The binder covered a largely helical surface of its target, a carrier domain-containing protein, where exposed hydrophobic side chains lay among acidic and other polar ones. The starting design was a 93-residue minibinder.

Target sequence: MSAITIDATAEAKVRDILANSLDLDGEELTRTGLFVDEYGADSLCAIEMLSALEVAFGVTIEQDELENMVHFEAVLEVLSRAESR

Starting binder sequence: SDRLVELKKKRFPKNSVLYWAAAALIEILEREGLIEEYEEKFIIALKSGTDEELKRYFIRLFDDLEREAREKGFSPRMRRRIRIAKEWFRRRN

Backbone model:
């Protein structure tokens, strides 16, 4: 098992996934804007983000990380510690 | 529904797979105006079901909601979210 590397290409891919889940233009997504407060995210949105990231990066993200996925930068941190499947 | 939310919190460890699946199902029912139709059965399941019975009930409820989405014409966004949440839940059980 190995952690994935978050380079600029991976970061752009994460941004696109999150923006799609939040129904936003990618440019609207800031690095520290809280998903719930700024974009109205809910439990369904959080699960969508987690699932899309697992598929796109071939990783498993524990569901207890859902509470940590609060903004873009935090998602990058969660992804950096996720295990490859 | 405040009652479903409180029962979910009481029944499941915070952040467990069943906790998040219940949260997702409650949100779908609330957003699509289906609480009245499903709440009684959901409450009974939460109060009296084993974890295995609840896993099976949640899968059936996701399936029912996919059917409702087709029949009642839920938005493409909600249909996608139901499908994704169901697949997420299936992968963890």
């Amino acid at each position: 098992m190995s952690a994935i590397t978050i380079d600029a290409t991976a970061e752009a891919k994460v941004r696109d996934i999150l923006a799609n889940s939040l129904d936003l233009d990618g440019e609207e997504l800031t690095r520290t804007g809280l998903f719930v407060d700024e974009y109205g995210a809910d439990s369904l949105c959080a699960i969508e983000m987690l699932s899309a990231l697992e598929v796109a990066f071939g990783v498993t993200i524990e569901q207890d990380e859902l509470e940590n996925m609060v903004h873009f930068e935090a998602v990058l941190e969660v992804l950096s510690r996720a295990e490859s499947r | 529904s405040d009652r479903l939310v409180e029962l979910k919190k009481k029944r499941f460890p915070k952040n467990s797979v069943l906790y998040w699946a219940a949260a997702a199902l409650i949100e779908i029912l609330e957003r699509e105006g289906l609480i009245e139709e499903y709440e009684e059965k959901f409450i009974i399941a939460l109060k009296s079901g084993t974890d295995e019975e609840l896993k099976r009930y949640f899968i059936r409820l996701f399936d029912d909601l996919e059917r409702e989405a087709r029949e009642k014409g839920f938005s493409p966004r909600m249909r996608r979210r139901i499908r994704i949440a169901k697949e997420w839940f299936r992968r963890r059980n």

Helices 2 and 5 of the binder lay across target L44, I47 and L66, with arginines reaching target D23, D42, E48 and E54. The loop before helix 2 met target Q63, D64 and E67. Each variant was made from, and compared with, the best design up to that point, termed the reference. All structures and changes in binding were computed, and none was confirmed by experiment.

## Variant 1: A24V and E68K

Binder A24, in helix 2, only grazed target L44 and I47, while binder E68, in helix 4, had no stable contact with the target. Relative to the reference, A24V with E68K made the predicted interaction neither stronger nor weaker, and the pair was set aside. The valine rested against target S43, L44 and I47, and the lysine found no partner. There appeared to be room for valine, but no evident benefit.

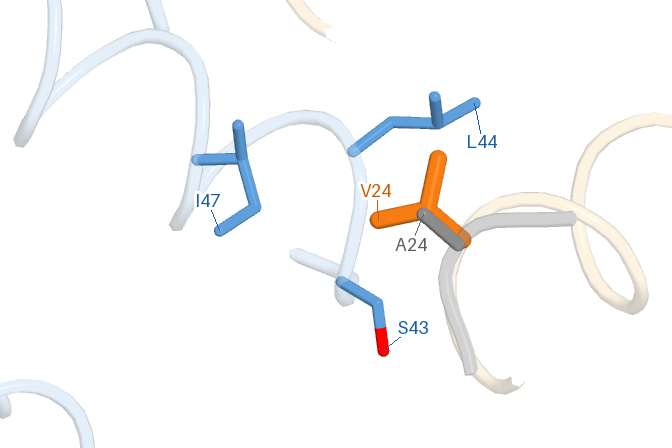
A24V beside target S43, L44 and I47, with the old side chain gray, the new one orange and the target residues blue. In every panel, a dashed line is a polar contact in that particular model; the text counts only contacts that most of the models share.

## Variant 2: A24G and R31P

A24G removed the methyl group near target L44 and I47, and R31P replaced a helix 2 arginine that formed a salt bridge with target D42. Computed binding was essentially unaltered, so the reference stood. The glycine brushed target L44 and the proline lost the bridge. Either that bridge mattered little, or new contacts, such as those of binder W20 with target A46 and I47, compensated.

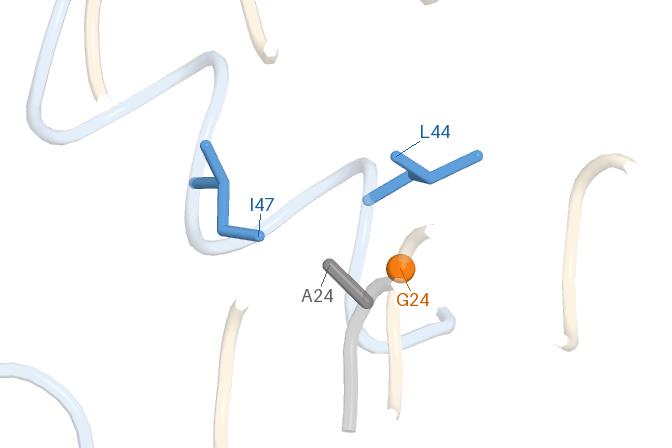
A24G with target L44 and I47.

## Variant 3: K14R and R92H

Binder K14, in the loop, scarcely reached target E67. Binder R92, in helix 5, formed a salt bridge with target E54 and a hydrogen bond to the backbone of target I61. The variant carrying K14R and R92H was predicted to outperform the reference, and both replacements were carried forward. R14 formed a salt bridge with target E67, while H92 hydrogen-bonded to target E54. The longer reach of arginine may explain the gain, although neither replacement was tested alone.

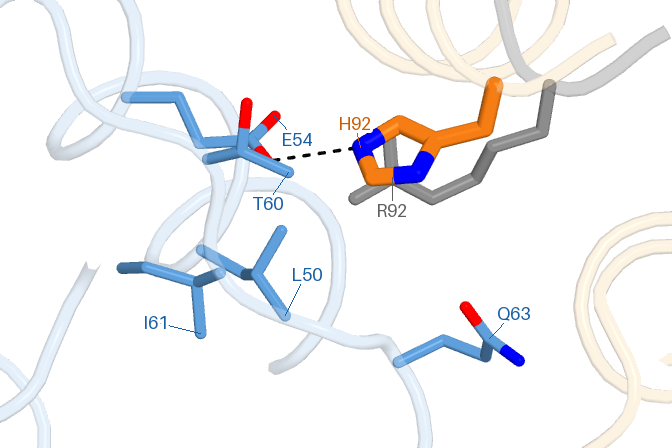
R92H with target E54, I61 and Q63.

## Variant 4: W88F

W88F reduced the size of a helix 5 aromatic side chain that lay against target I47. Versus the reference, the variant was predicted to bind about equally well and was not retained. The phenylalanine contacted target I47, L50, Q63 and L66, but binder V17 and W20 lost touch with target Q63, and binder N15 lost its hydrogen bond to target E67. Gains and losses may have cancelled.

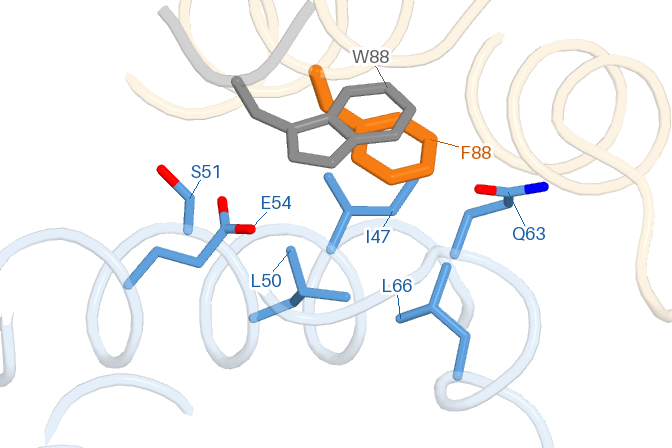
W88F among target I47, L50, Q63 and L66.

## Variant 5: R31P and R80F

Binder R31 and R80, the latter in helix 5, formed salt bridges with target D42 and E48, respectively. The predicted effect of R31P with R80F on binding was unfavorable, and the pair was discarded. Both bridges disappeared, leaving the phenyl ring against target E48. Since R31P had been tolerated in variant 2, the likelier cause was the loss of a positive partner for that glutamate.

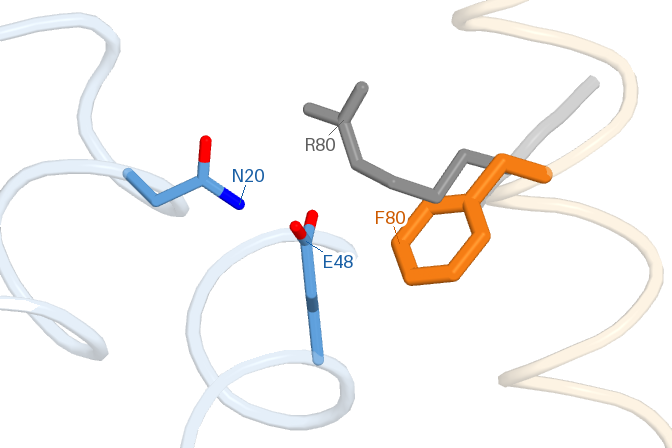
R80F with target N20 and E48.

## Variant 6: E27D

E27D shortened a helix 2 side chain that touched target D42 and L44, despite sharing the charge of the former. Predicted affinity was maintained, and the reference kept its glutamate. The aspartate hydrogen-bonded to the backbone of target S43 and L44 but stayed close to D42, so any repulsion probably persisted.

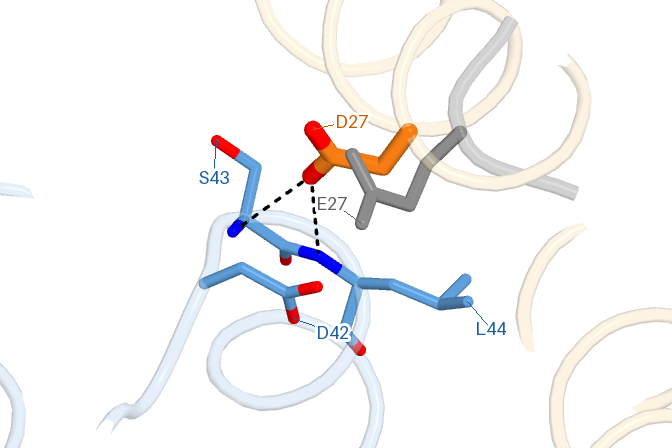
E27D beside target D42, S43 and L44.

## Variant 7: V17Y and R80H

Binder V17, in helix 2, leaned on target Q63, and binder R80 paired with target E48. Together, V17Y and R80H made the modelled interaction weaker than that of the reference, and neither was kept. The tyrosine added a hydrogen bond to target Q63, while the histidine offered target E48 a hydrogen bond in place of a salt bridge. As in variant 5, the lost charge was a plausible cause, though the bulk of tyrosine could not be excluded.

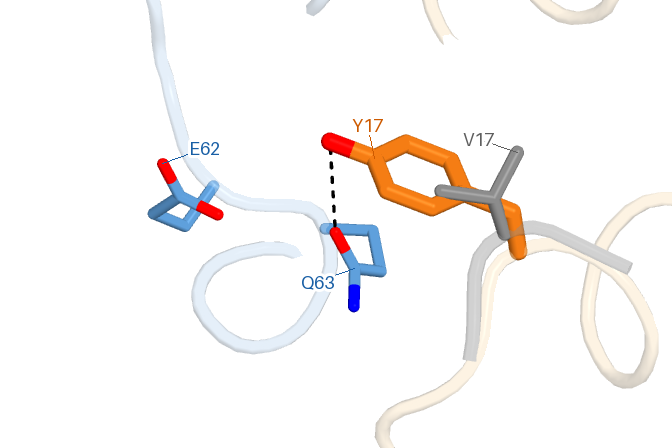
V17Y with target E62 and Q63.

## Variant 8: R14M and M78I

Binder R14 formed a salt bridge with target E67, and binder M78, in helix 5, lay against target L44. Weaker binding was computed for R14M with M78I, leaving the reference in place. M14 made no lasting contact, and I78 only skimmed target L44. The missing charge, the shorter reach of isoleucine, or both could have been responsible.

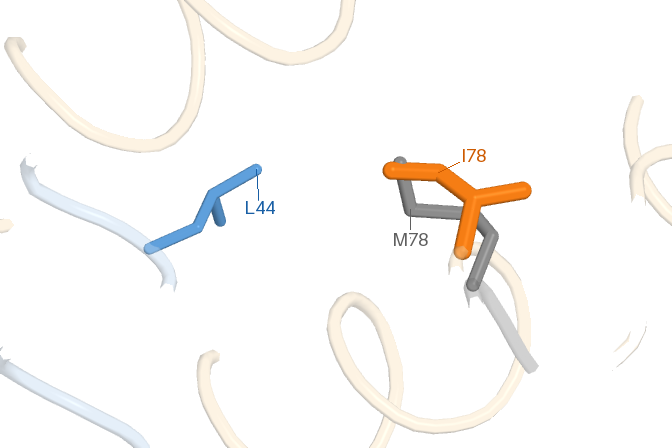
M78I with target L44.

## Variant 9: A24I

A24I enlarged the binder alanine that lightly touched target L44 and I47. This variant underperformed the reference in predicted binding and was dropped. The isoleucine settled against target I47, a contact that did not itself explain the decline. Because glycine and valine had been tolerated in earlier pairs, isoleucine may have exceeded the space available.

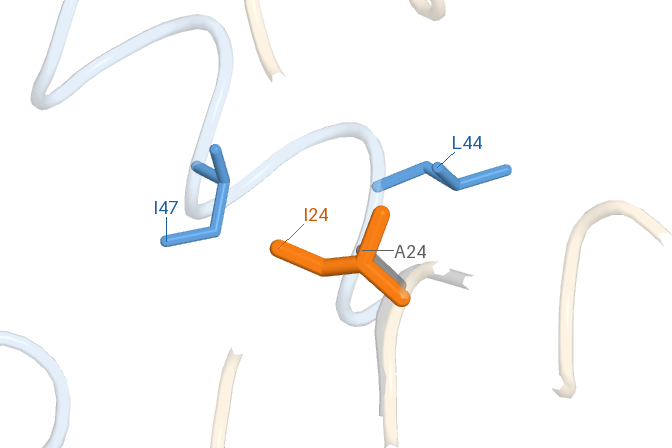
A24I with target L44 and I47.

## Variant 10: I84L and A85L

In helix 5, binder I84 rested on target E48, and binder A85 had marginal contact with target L44 and I47. With I84L and A85L, the design was expected to bind about as well as the reference, which was retained. L84 met target S51 and A52, with a backbone hydrogen bond to S51, and binder L85 pressed against target L44 and I47. As in variant 1, more hydrophobic contact on this patch did not appear sufficient for a gain.

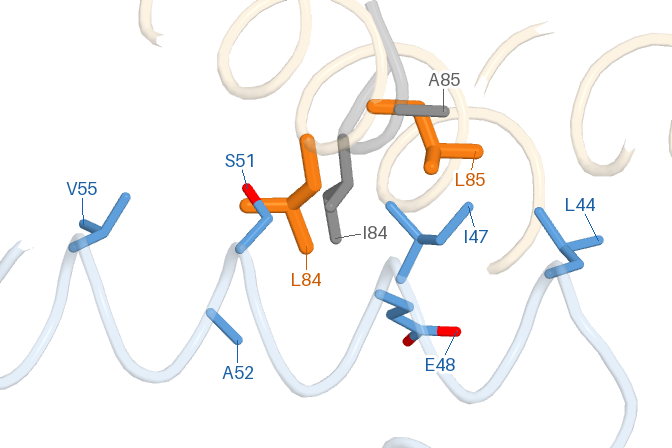
I84L and A85L with target L44, I47, E48, S51 and A52.

## Variant 11: V17L

V17L lengthened the helix 2 side chain that sat against target Q63. Its computed effect on binding was favorable, and the variant became the reference. The leucine hardly touched target Q63, however, and binder N15 lost its backbone hydrogen bond to that residue. The contacts did not explain the gain; one possibility was that leucine suits a helix better than β-branched valine.

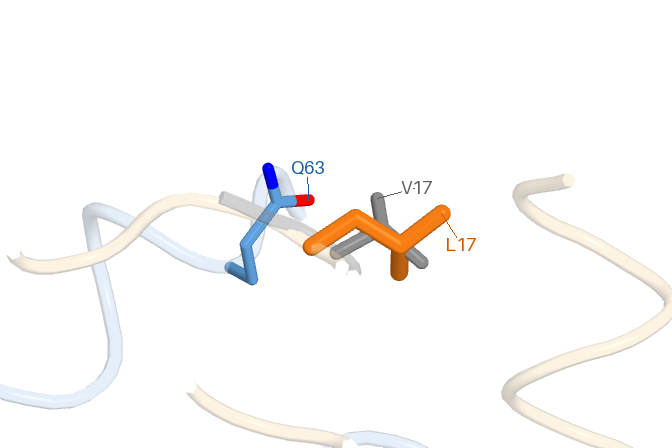
V17L beside target Q63.

## Variant 12: A23S

A23S added a hydroxyl group to a helix 2 residue just within reach of target S43. Predicted affinity held steady, and the replacement was not adopted. The serine touched target S43 just as lightly, consistent with a peripheral position.

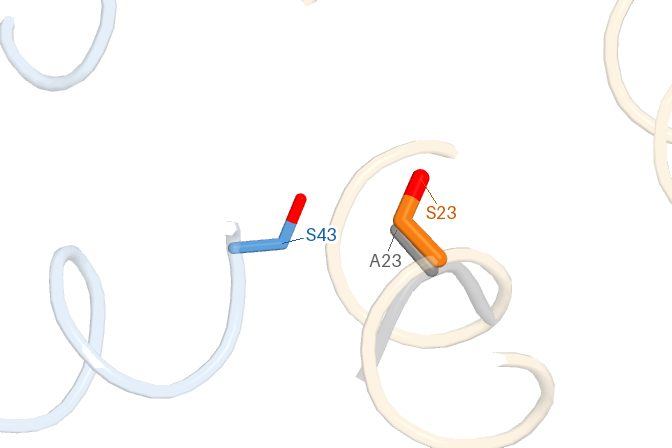
A23S beside target S43.

## Variant 13: N15A and E27P

Binder N15 lay against target D64 and hydrogen-bonded to target E67, while binder E27 touched target D42 and L44. Relative to the reference, N15A with E27P made the predicted interaction far weaker, and the pair was rejected. The binder could not be placed reliably on the target, so no new contacts could be assigned. Proline may have distorted helix 2, and alanine could not supply the side-chain hydrogen bond of asparagine, but these effects were not separated.

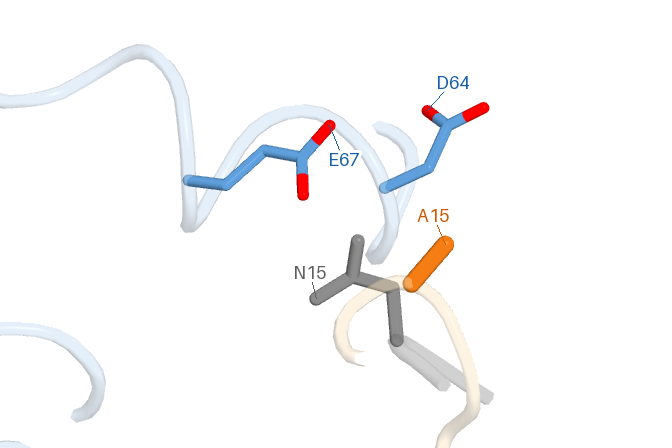
N15A with target D64 and E67.

## Variant 14: W20V and W88L

Binder W20, in helix 2, covered target S43, Q63 and L66, and binder W88 met target I47. The calculation for W20V with W88L gave weaker binding, and the reference was unchanged. V20 retained only target L66, L88 reached target I47 and L50, and the bridge from binder R14 to target E67 was lost. The smaller aliphatic side chains probably covered this surface less effectively than aromatic rings.

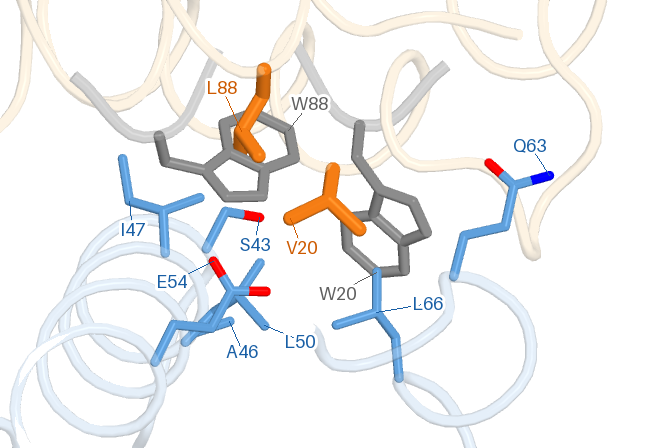
W20V and W88L with target S43, I47, L50, Q63 and L66.

## Variant 15: A23S and W88F

A23S and W88F were combined, replacing the alanine that grazed target S43 and the tryptophan against target I47. In predicted binding the variant outperformed the reference and took its place. S23 remained marginal, whereas F88 contacted target I47, L50, Q63 and L66. Binder N15 gained hydrogen bonds involving the backbone with target Q63, D64 and E67, although binder R14 lost its salt bridge. Each replacement had been neutral alone, W88F before L17 was present, so the gain seemed to depend on their combination or on that altered background.

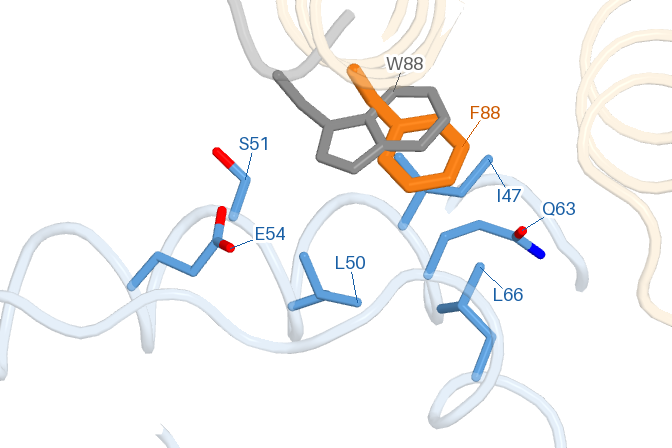
W88F with target I47, L50, Q63 and L66.

## Variant 16: L65F

L65F altered a helix 4 residue with no persistent target contact. Versus the reference, the variant was predicted to bind worse and was not kept. The phenylalanine also stayed off the target, yet binder N15 lost its hydrogen bonds to the backbone of target D64 and E67. The larger ring may have disturbed the binder's own packing and shifted the loop indirectly.

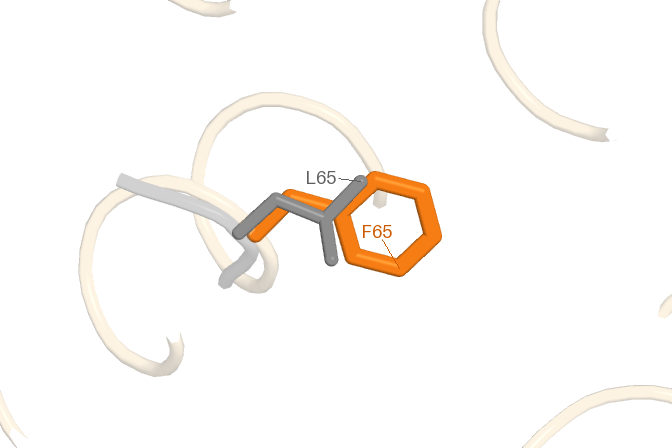
L65F, with no target residue near enough to be drawn.

## Variant 17: R81K and R91E

In helix 5, binder R81 hydrogen-bonded to the backbone of target S21, lay along target L44 and C45, and paired with target E48. Binder R91 formed a salt bridge with target E54, near target R85. The predicted effect of R81K with R91E was strongly unfavorable, and both were discarded. K81 kept only the contact with target L44, E91 disengaged, and binder N15 lost hydrogen bonds. Lysine probably could not reproduce the bonding of the guanidinium group, and glutamate may have been repelled by target E54; their shares of the loss were unresolved.

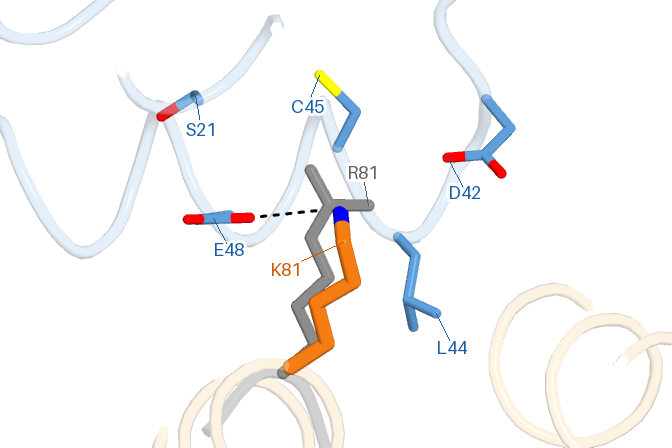
R81K with target S21, L44, C45 and E48.

## Variant 18: N15S and E40R

Binder N15 was hydrogen-bonded to target Q63, D64 and E67, whereas binder E40, in helix 3, had no regular target partner. With N15S and E40R, predicted affinity worsened, and the reference stood. The serine preserved only the backbone hydrogen bond to target Q63, and R40 did not engage the target. The reduced bonding of the loop was the likelier cause, though an indirect effect of the charge reversal remained possible.

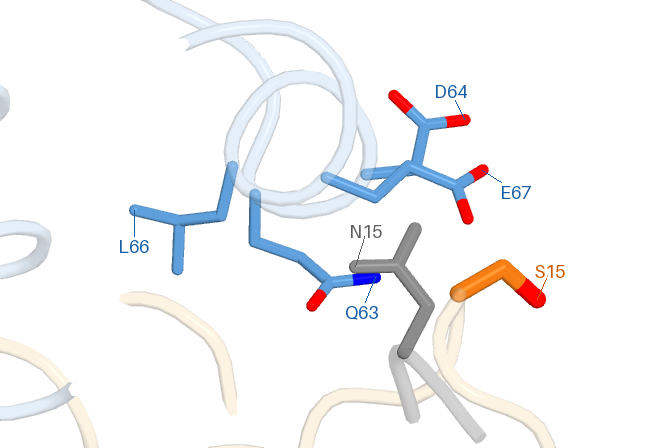
N15S with target Q63, D64, L66 and E67.

## The resulting design and the target's preferences

The best design was variant 15, which carried K14R, V17L, A23S, W88F and R92H. It was predicted to bind far better than the starting design, and its interface was modelled with confidence.

Final binder sequence: SDRLVELKKKRFPRNSLLYWAASALIEILEREGLIEEYEEKFIIALKSGTDEELKRYFIRLFDDLEREAREKGFSPRMRRRIRIAKEFFRRHN

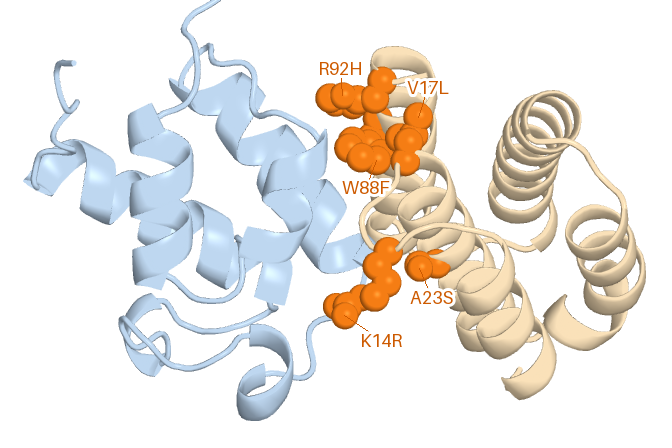
The whole final complex, with the target pale blue, the binder pale orange and the side chains that differ from the start as orange spheres.

The predictions favored an interface centered on aromatic side chains, with binder W20 and F88 over target I47 and L66, and binder A24, I28 and M78 against target L44. Around this center they favored positive partners for the target's acids, particularly binder R81 at target E48 and binder R91 at target E54. Arginine at binder positions 14 and 80 also appeared preferable, although neither held a salt bridge in the final model and the evidence for all these charges came from paired replacements. Near target Q63 to E67, the preferred binder residues were asparagine at position 15 for hydrogen bonding and leucine at 17, with histidine at 92 also meeting target Q63.

The predictions disfavored isoleucine at binder position 24 and phenylalanine at 65. They also disfavored exchanging both central aromatics for smaller aliphatic residues and, most strongly, combining N15A with E27P or R81K with R91E. Additional hydrophobic bulk against target L44 and I47 brought no predicted gain.